# Mutating a nanobody against clostridial ferredoxin

The target is ferredoxin from Clostridia.

Target sequence: MKTLRVKAELCDGCGICELVCSKVNFKKEDREKSAIRISEKTEGYDINVCNQCGECVEVCPTMALHKSKLGVIMIDKDKCVGCFACIGFCPTLSMRMHKDYLEPFKCIACGKCAKECPTEALYIEKL

Starting nanobody, numbered sequentially along the chain: QVQLQESGGGLVQAGGSLRLSCAASERTVDDYDWGWFRQGPGKEREFAAAIYRSYNPTYYADSVKGRFTISRDNDKNTVYLQMNSLKPDDTAVYYCAAIKRPKGYRITRAENYDYWGQGTQVTVSS

Structure prediction before any mutation:
């Protein structure tokens, strides 16, 4: 079971993780194309990212979503029809959309954001 | 080891602008995070602004946000602090500083900075 874990109390809000994620997944430094999202709170920051719970697999009408051998939920772009049911039923609200793409996107636990986080607020858990 | 030299300080009237420069001794500006700190008369040194080495995000103290801009020019091996709408409370010695290590620090904490310049005086008259 592979997932990205967060220690939000360590986050300083720099947003490097959002730029890393968008560059890896879309070859463009664009925070709107990041699966991980940082938001400012009154004190500190919130880190919103998929925890690989798999609820989206159960709601997908075309079976475009499936769990990998490592427990990471993956999206088959060839099967996705862009209905966005998975976005609406995501318990953590971490399934993303962008106007440039038909299919949604989410964290795939690649870990590249954790490698570059200066405060070590992110890490990969592999059980 | 990098050596840092600040310049661009001076006397300016309230509402005015100054640009501080920090020249690095080696071609290393993109290998470090950079910060500006300041120490006013009778005050402790405080964080003002920083720029991360990765993807250039910036961070500002609330007291300077919207008025100060940190930037860097890797070709000139120089870090800048553009200071606009200056107030008498901005009067301080301004220090540039650098962090070498890639992780395990907070960019606003002076104790996390490995290299320091000698400082440049900024005086804002009312």

All structures and changes in binding described here are computed predictions, with no measurement to confirm them.

## Round 1: Y55Q+Y105P

The binder's Tyr55, in CDR2, lies against the target's Ile16, Leu19, Val20, Lys23 and Glu29. Its Tyr105, in CDR3, rests on target Pro118, and their backbones share a hydrogen bond. What happens when these tyrosines become glutamine and proline?

The variant scores far below the starting design, which remains the baseline. It has no reliable placement on the target. Proline lacks an amide hydrogen and restricts the backbone, so it may disrupt the pairing with Pro118, although Gln55 could also contribute.

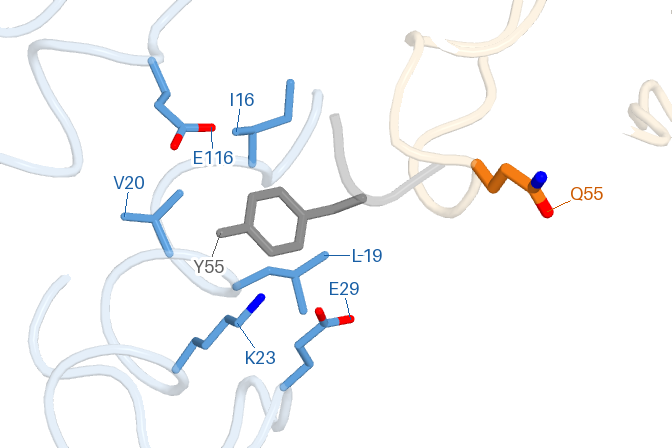
Y55Q laid onto the baseline pose, with the old side chain gray, the new one orange, and target residues, including Ile16, Leu19, Val20 and Glu29, blue. The close-ups each come from a single predicted structure, whose polar contacts are dashed; only those that persist from model to model count as bonds in the text.

## Round 2: Y55T+Y59R

Binder Tyr55 now trades its broad contact for threonine's short side chain. Tyr59, also in CDR2, only grazes target Asp12 and Tyr45 and becomes arginine. How does this pair compare?

It is predicted to be neutral, and the baseline stays. Thr55 reaches only target Leu19 and Glu29, while Arg59 forms a salt bridge with Asp12 and a hydrogen bond to its backbone. The backbone of binder Gly104 gains a hydrogen bond to target Glu120, and binder Arg106 stops leaning on target Leu10. The new polar contacts may offset the lost packing, or both mutations may matter little.

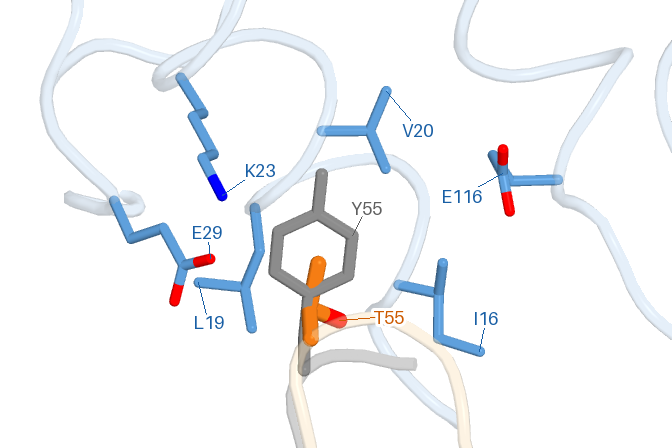
Y55T with target Ile16, Leu19, Val20, Lys23, Glu29 and Glu116.

## Round 3: P57E

Pro57, in the binder's CDR2, sits against target Cys14 and Ile16. What does glutamate do here?

It brings a large predicted loss and is dropped. No dependable pose emerges. A likely reason is that a carboxylate pressed against this nonpolar patch gives up water without getting good interactions in return.

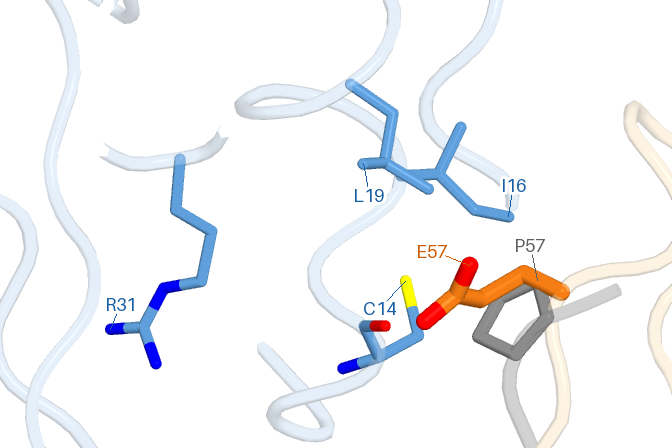
P57E with target Cys14, Ile16, Leu19 and Arg31.

## Round 4: Y105E

Binder Tyr105 meets target Pro118 through both packing and a backbone hydrogen bond. What follows from changing it alone to glutamate?

The variant is expected to be a weaker binder, so Tyr105 stays. Its position on the target is uncertain. Glutamate could in principle make the same backbone bond, which suggests that the side chain matters too: an aromatic ring suits the face of a proline better than a charged group does.

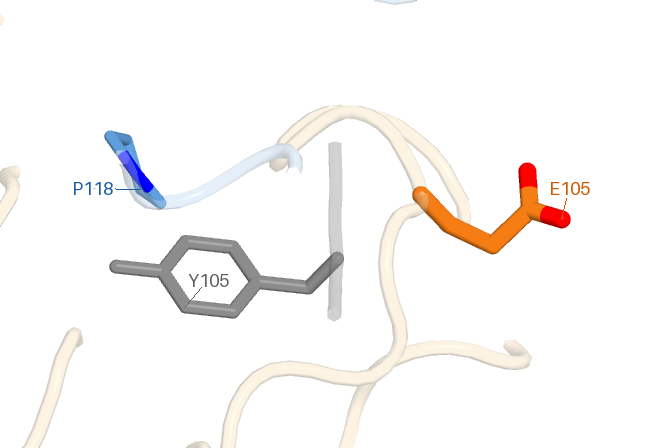
Y105E beside target Pro118.

## Round 5: P57V

Binder Pro57, still against target Cys14 and Ile16, becomes valine. How does a small branched side chain fare?

It scores above the baseline, and P57V is carried forward. Val57 touches the same target residues, while binder Ser54 loses contact with Ile16. The contacts alone do not explain the gain. Valine may fit the patch better or free the backbone, and together with P57E it suggests a preference for nonpolar side chains here.

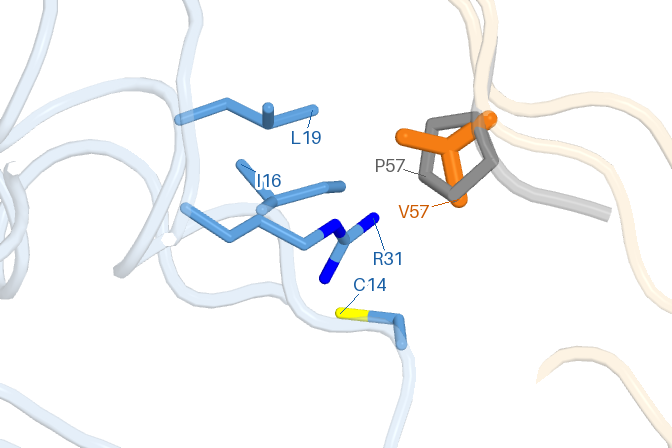
P57V with target Cys14, Ile16, Leu19 and Arg31.

## Round 6: Y52L+Y59R

In the binder's CDR2, Tyr52 hydrogen-bonds to target Asp12 and nestles against Cys14, Ile16 and Pro118, while Tyr59 just brushes target Tyr45. What is the effect of leucine at 52 with arginine at 59?

The pair is predicted to be strongly deleterious and is not kept. The binder finds no convincing pose. Because Y59R was part of a neutral pair in round 2, suspicion falls on Leu52, which lacks tyrosine's reach and hydroxyl, though this round does not isolate it.

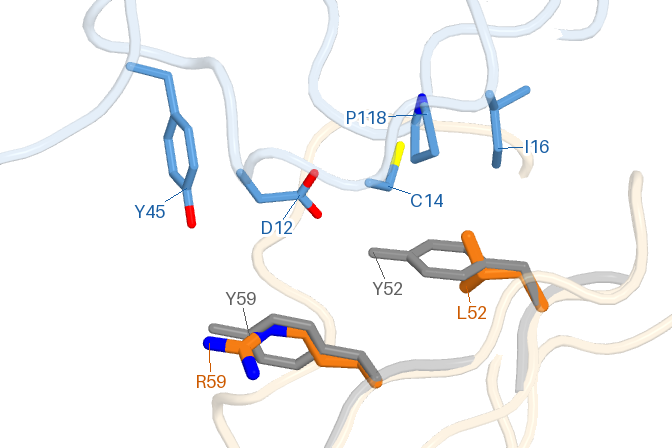
Y52L+Y59R laid onto the baseline pose, with target Asp12, Cys14, Ile16, Tyr45 and Pro118.

## Round 7: Y55F+R106W

Binder Tyr55 still covers target Ile16, Leu19, Val20, Lys23 and Glu29. In CDR3, Arg106 hydrogen-bonds to the backbone of target Glu9 and Leu10 and leans on Leu10. What if they become phenylalanine and tryptophan?

The result is a large predicted loss, leaving the baseline unchanged. New contacts cannot be assigned reliably. Phenylalanine removes only a hydroxyl, whereas tryptophan replaces a flexible, positive hydrogen-bond donor with a bulky ring. R106W is therefore the likelier cause, but that is an inference.

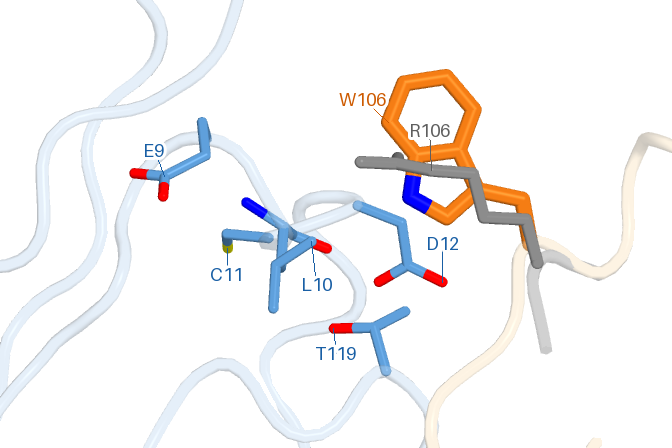
R106W laid onto the baseline pose, with target Glu9, Leu10, Cys11, Asp12 and Thr119.

## Round 8: N56G+T108Y

Neither Asn56 in the binder's CDR2 nor Thr108 in its CDR3 touches the target consistently. Does changing them to glycine and tyrosine make a difference?

The pair is predicted to be beneficial, and both mutations join the baseline. Gly56 still makes no lasting contact, and Tyr108 skims target Asp12. Binder Arg106 now lies against Asp12 and forms a salt bridge with it, while binder Tyr52 gives up its hydrogen bond to that residue. Binder Ser54 regains target Ile16. Tyr108 may help position Arg106, or glycine may ease the CDR2 turn; neither can be credited alone.

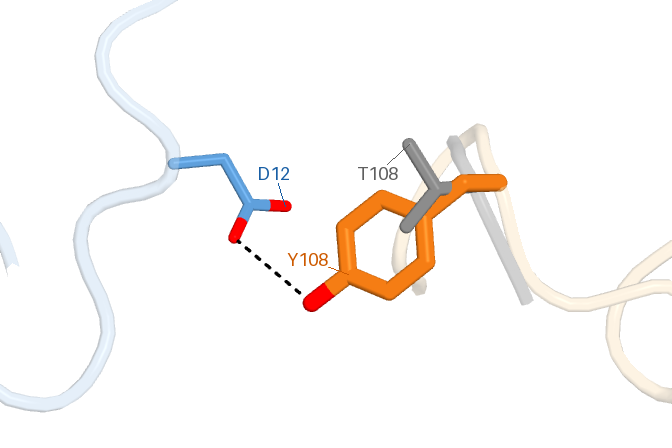
T108Y beside target Asp12.

## Round 9: P102R+N112D

In the binder's CDR3, Pro102 has only a glancing contact with target Pro118, and Asn112 has no persistent contact. How do arginine and aspartate fare in their places?

They score far below the baseline and are discarded. Arg102 only brushes target Pro118 and Thr119, and Asp112 stays unengaged. Binder Arg101 gains contact with target Pro118 and a hydrogen bond to the Glu116 backbone, and binder Tyr52 recovers its bond to Asp12. However, binder Ser54 loses both target Ile16 and a hydrogen bond to Glu116, and binder Tyr55 loses target Lys23. Pro102 may hold CDR3 in a shape that lets both loops seat together, though the contacts do not fully explain so large a drop and Asp112 may share the blame.

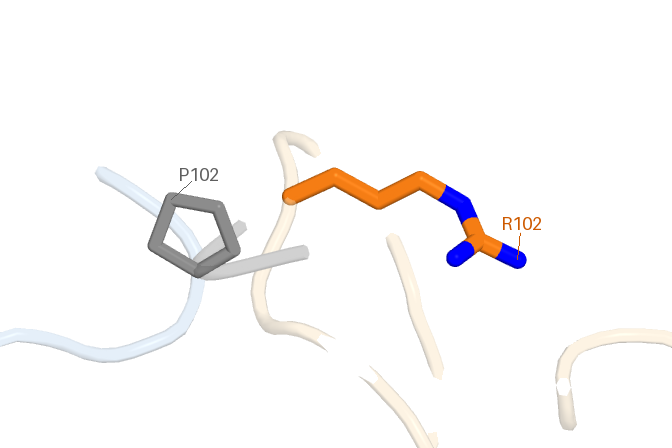
P102R with the old binder laid onto the new pose and no target residue near enough to draw.

## Round 10: K103Q

Lys103, in the binder's CDR3, hydrogen-bonds to the backbone of target Ala114 and lies along Glu120. What comes of exchanging its charge for glutamine's amide?

This is a predicted gain, and K103Q enters the baseline. Gln103 keeps those contacts and adds a hydrogen bond to the backbone of target Cys117. A shorter, neutral amide probably matches the backbone groups at this helix end better than lysine does, even with an acidic residue nearby.

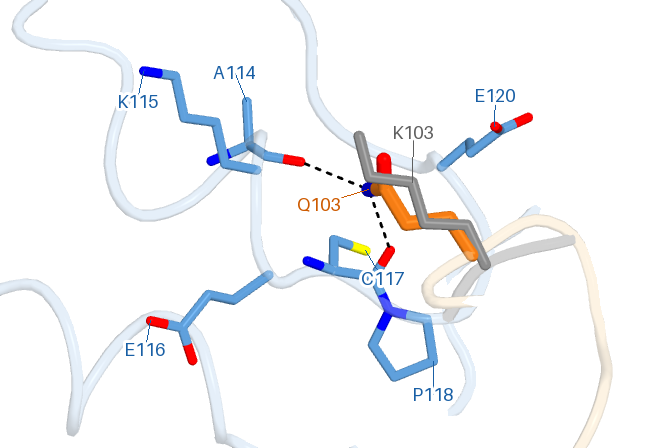
K103Q with target Ala114, Lys115, Glu116, Cys117, Pro118 and Glu120.

## Round 11: Y55S+Y108W

In the current baseline, binder Tyr55 contacts target Leu19, Val20 and Glu29, and binder Tyr108 rests on target Asp12. What happens when the first shrinks to serine and the second grows to tryptophan?

The variant is expected to be a much weaker binder, and both tyrosines stay. No trustworthy pose is found. Serine may be too small to cover the surface that threonine partly retained in round 2, or tryptophan may crowd the area around Asp12.

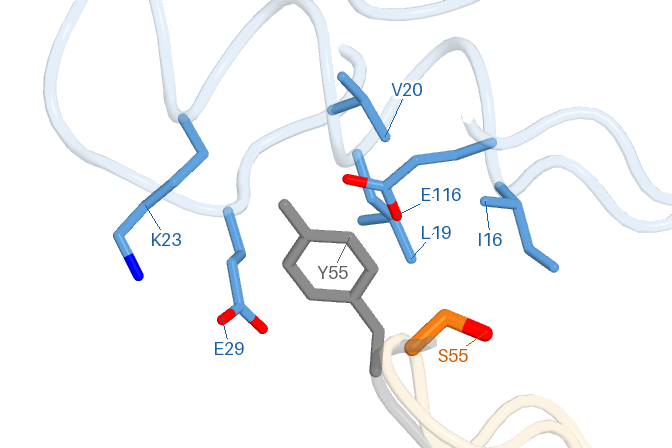
Y55S laid onto the baseline pose, with target residues including Leu19, Val20 and Glu29.

## Round 12: R106N

Binder Arg106 hydrogen-bonds to the backbone of target Leu10 and lies against Asp12 in a salt bridge. How does asparagine, another polar residue, compare?

It is predicted to be strongly deleterious, so Arg106 remains. The complex has no well-defined arrangement. This single mutation shows that the position matters, probably because asparagine has neither the charge to pair with Asp12 nor the length to reach Leu10.

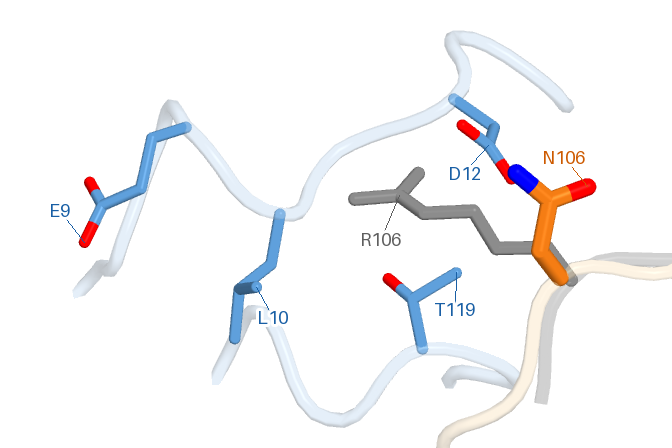
R106N laid onto the baseline pose, with target Glu9, Leu10, Asp12 and Thr119.

## Round 13: Y105W+Y108E

Binder Tyr105 holds target Pro118 by packing and a backbone hydrogen bond, and binder Tyr108 sits on target Asp12. What do tryptophan at 105 and glutamate at 108 produce?

They score below the baseline and are set aside. Trp105 preserves the interactions with Pro118, but Glu108 disengages, and the salt bridge from binder Arg106 to Asp12 disappears. New hydrogen bonds from binder Tyr52 to Asp12 and from binder Gln103 to the backbone of target Lys115 do not compensate. Repulsion between Glu108 and Asp12 is a plausible cause, although a cost from Trp105 cannot be excluded.

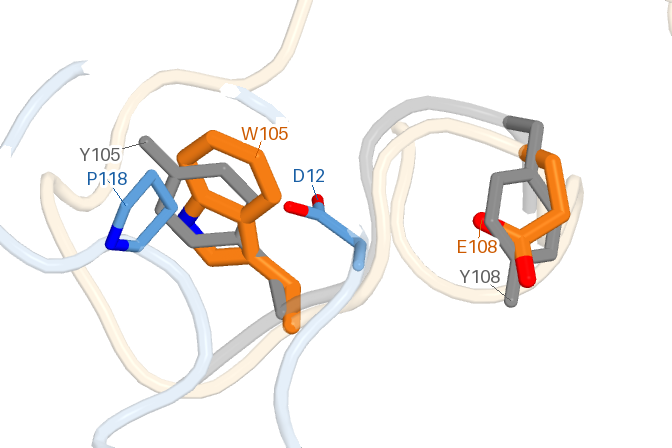
Y105W+Y108E with target Asp12 and Pro118.

## Round 14: Y52W+Y105Q

Binder Tyr52 spans target Cys14, Ile16 and Pro118, and binder Tyr105 also engages Pro118. What is the result of tryptophan at 52 and glutamine at 105?

A large loss is predicted, and the baseline holds. The binder cannot be placed with any certainty. Tryptophan may be too large for its site, while glutamine removes a ring from Pro118, as glutamate did in round 4. Either or both could be responsible.

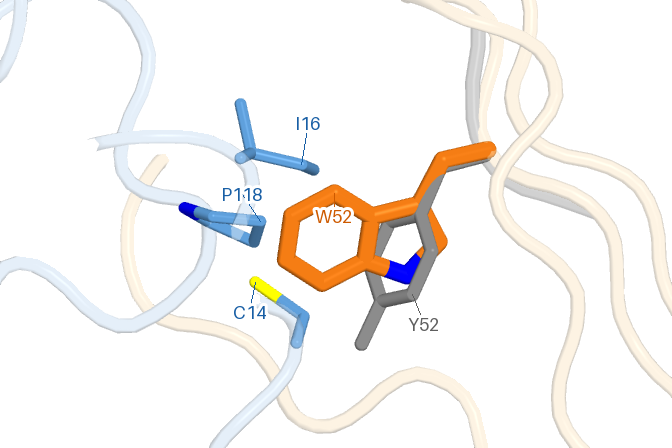
Y52W laid onto the baseline pose, with target Cys14, Ile16 and Pro118.

## Round 15: Y52D

Binder Tyr52, against target Cys14, Ile16 and Pro118, now changes alone. What does aspartate do in its place?

It scores far below the baseline and is not adopted. No credible pose results. Aspartate is probably too short and polar for this nonpolar surface, and it would bring negative charge near target Asp12. With the leucine and tryptophan variants, this suggests that the site favors tyrosine's particular size and shape.

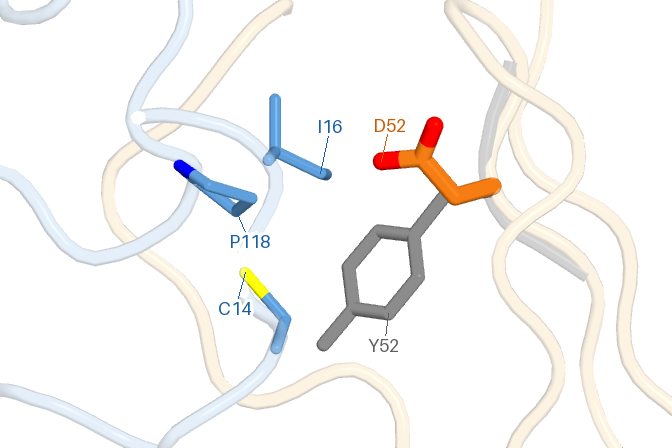
Y52D laid onto the baseline pose, with target Cys14, Ile16 and Pro118.

## The final design: N56G+P57V+K103Q+T108Y

The best design is the baseline reached in round 10. It scores far above the starting nanobody, and its interface is predicted with confidence.

Final sequence: QVQLQESGGGLVQAGGSLRLSCAASERTVDDYDWGWFRQGPGKEREFAAAIYRSYGVTYYADSVKGRFTISRDNDKNTVYLQMNSLKPDDTAVYYCAAIKRPQGYRIYRAENYDYWGQGTQVTVSS

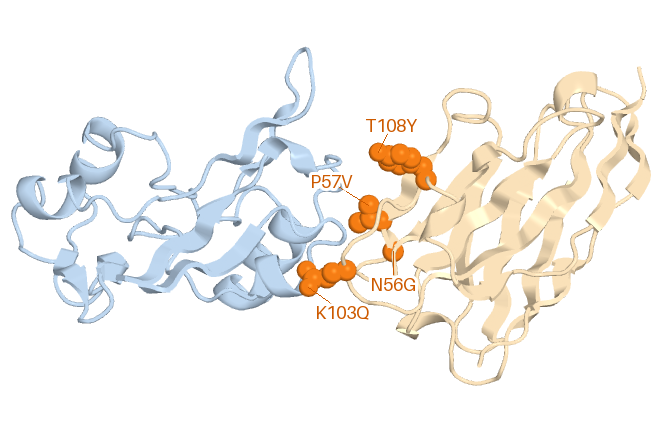
The whole final complex, with the target pale blue, the binder pale orange and the side chains that differ from the start as orange spheres.

## What this target wants from a binder

In CDR2, the predictions favor uncharged side chains that cover nonpolar surface: tyrosine at 52 across target Cys14, Ile16 and Pro118, and valine at 57 on Cys14 and Ile16. Binder Ser54 adds contact with Ile16 and a hydrogen bond to target Glu116. Binder Tyr55 covers target Leu19, Val20 and Glu29, though threonine is tolerated there alongside Y59R.

In CDR3, they favor hydrogen bonds to the target's backbone, from Gln103 to Ala114 and Cys117, and from the main chain of Gly104 and Tyr105 to Pro118. Position 105 appears to prefer an aromatic ring. Position 106 calls for arginine's length and positive charge to reach target Leu10 and Asp12. Tyrosine at 108 and glycine at 56 are supported as a pair.

The predictions argue against acidic residues at binder positions 52, 57 and 105, and against a short, neutral residue at 106. With less certainty, since the evidence comes from paired mutations, they also disfavor proline at 105, tryptophan at 52 or 106, an acid at 108 and replacing Pro102.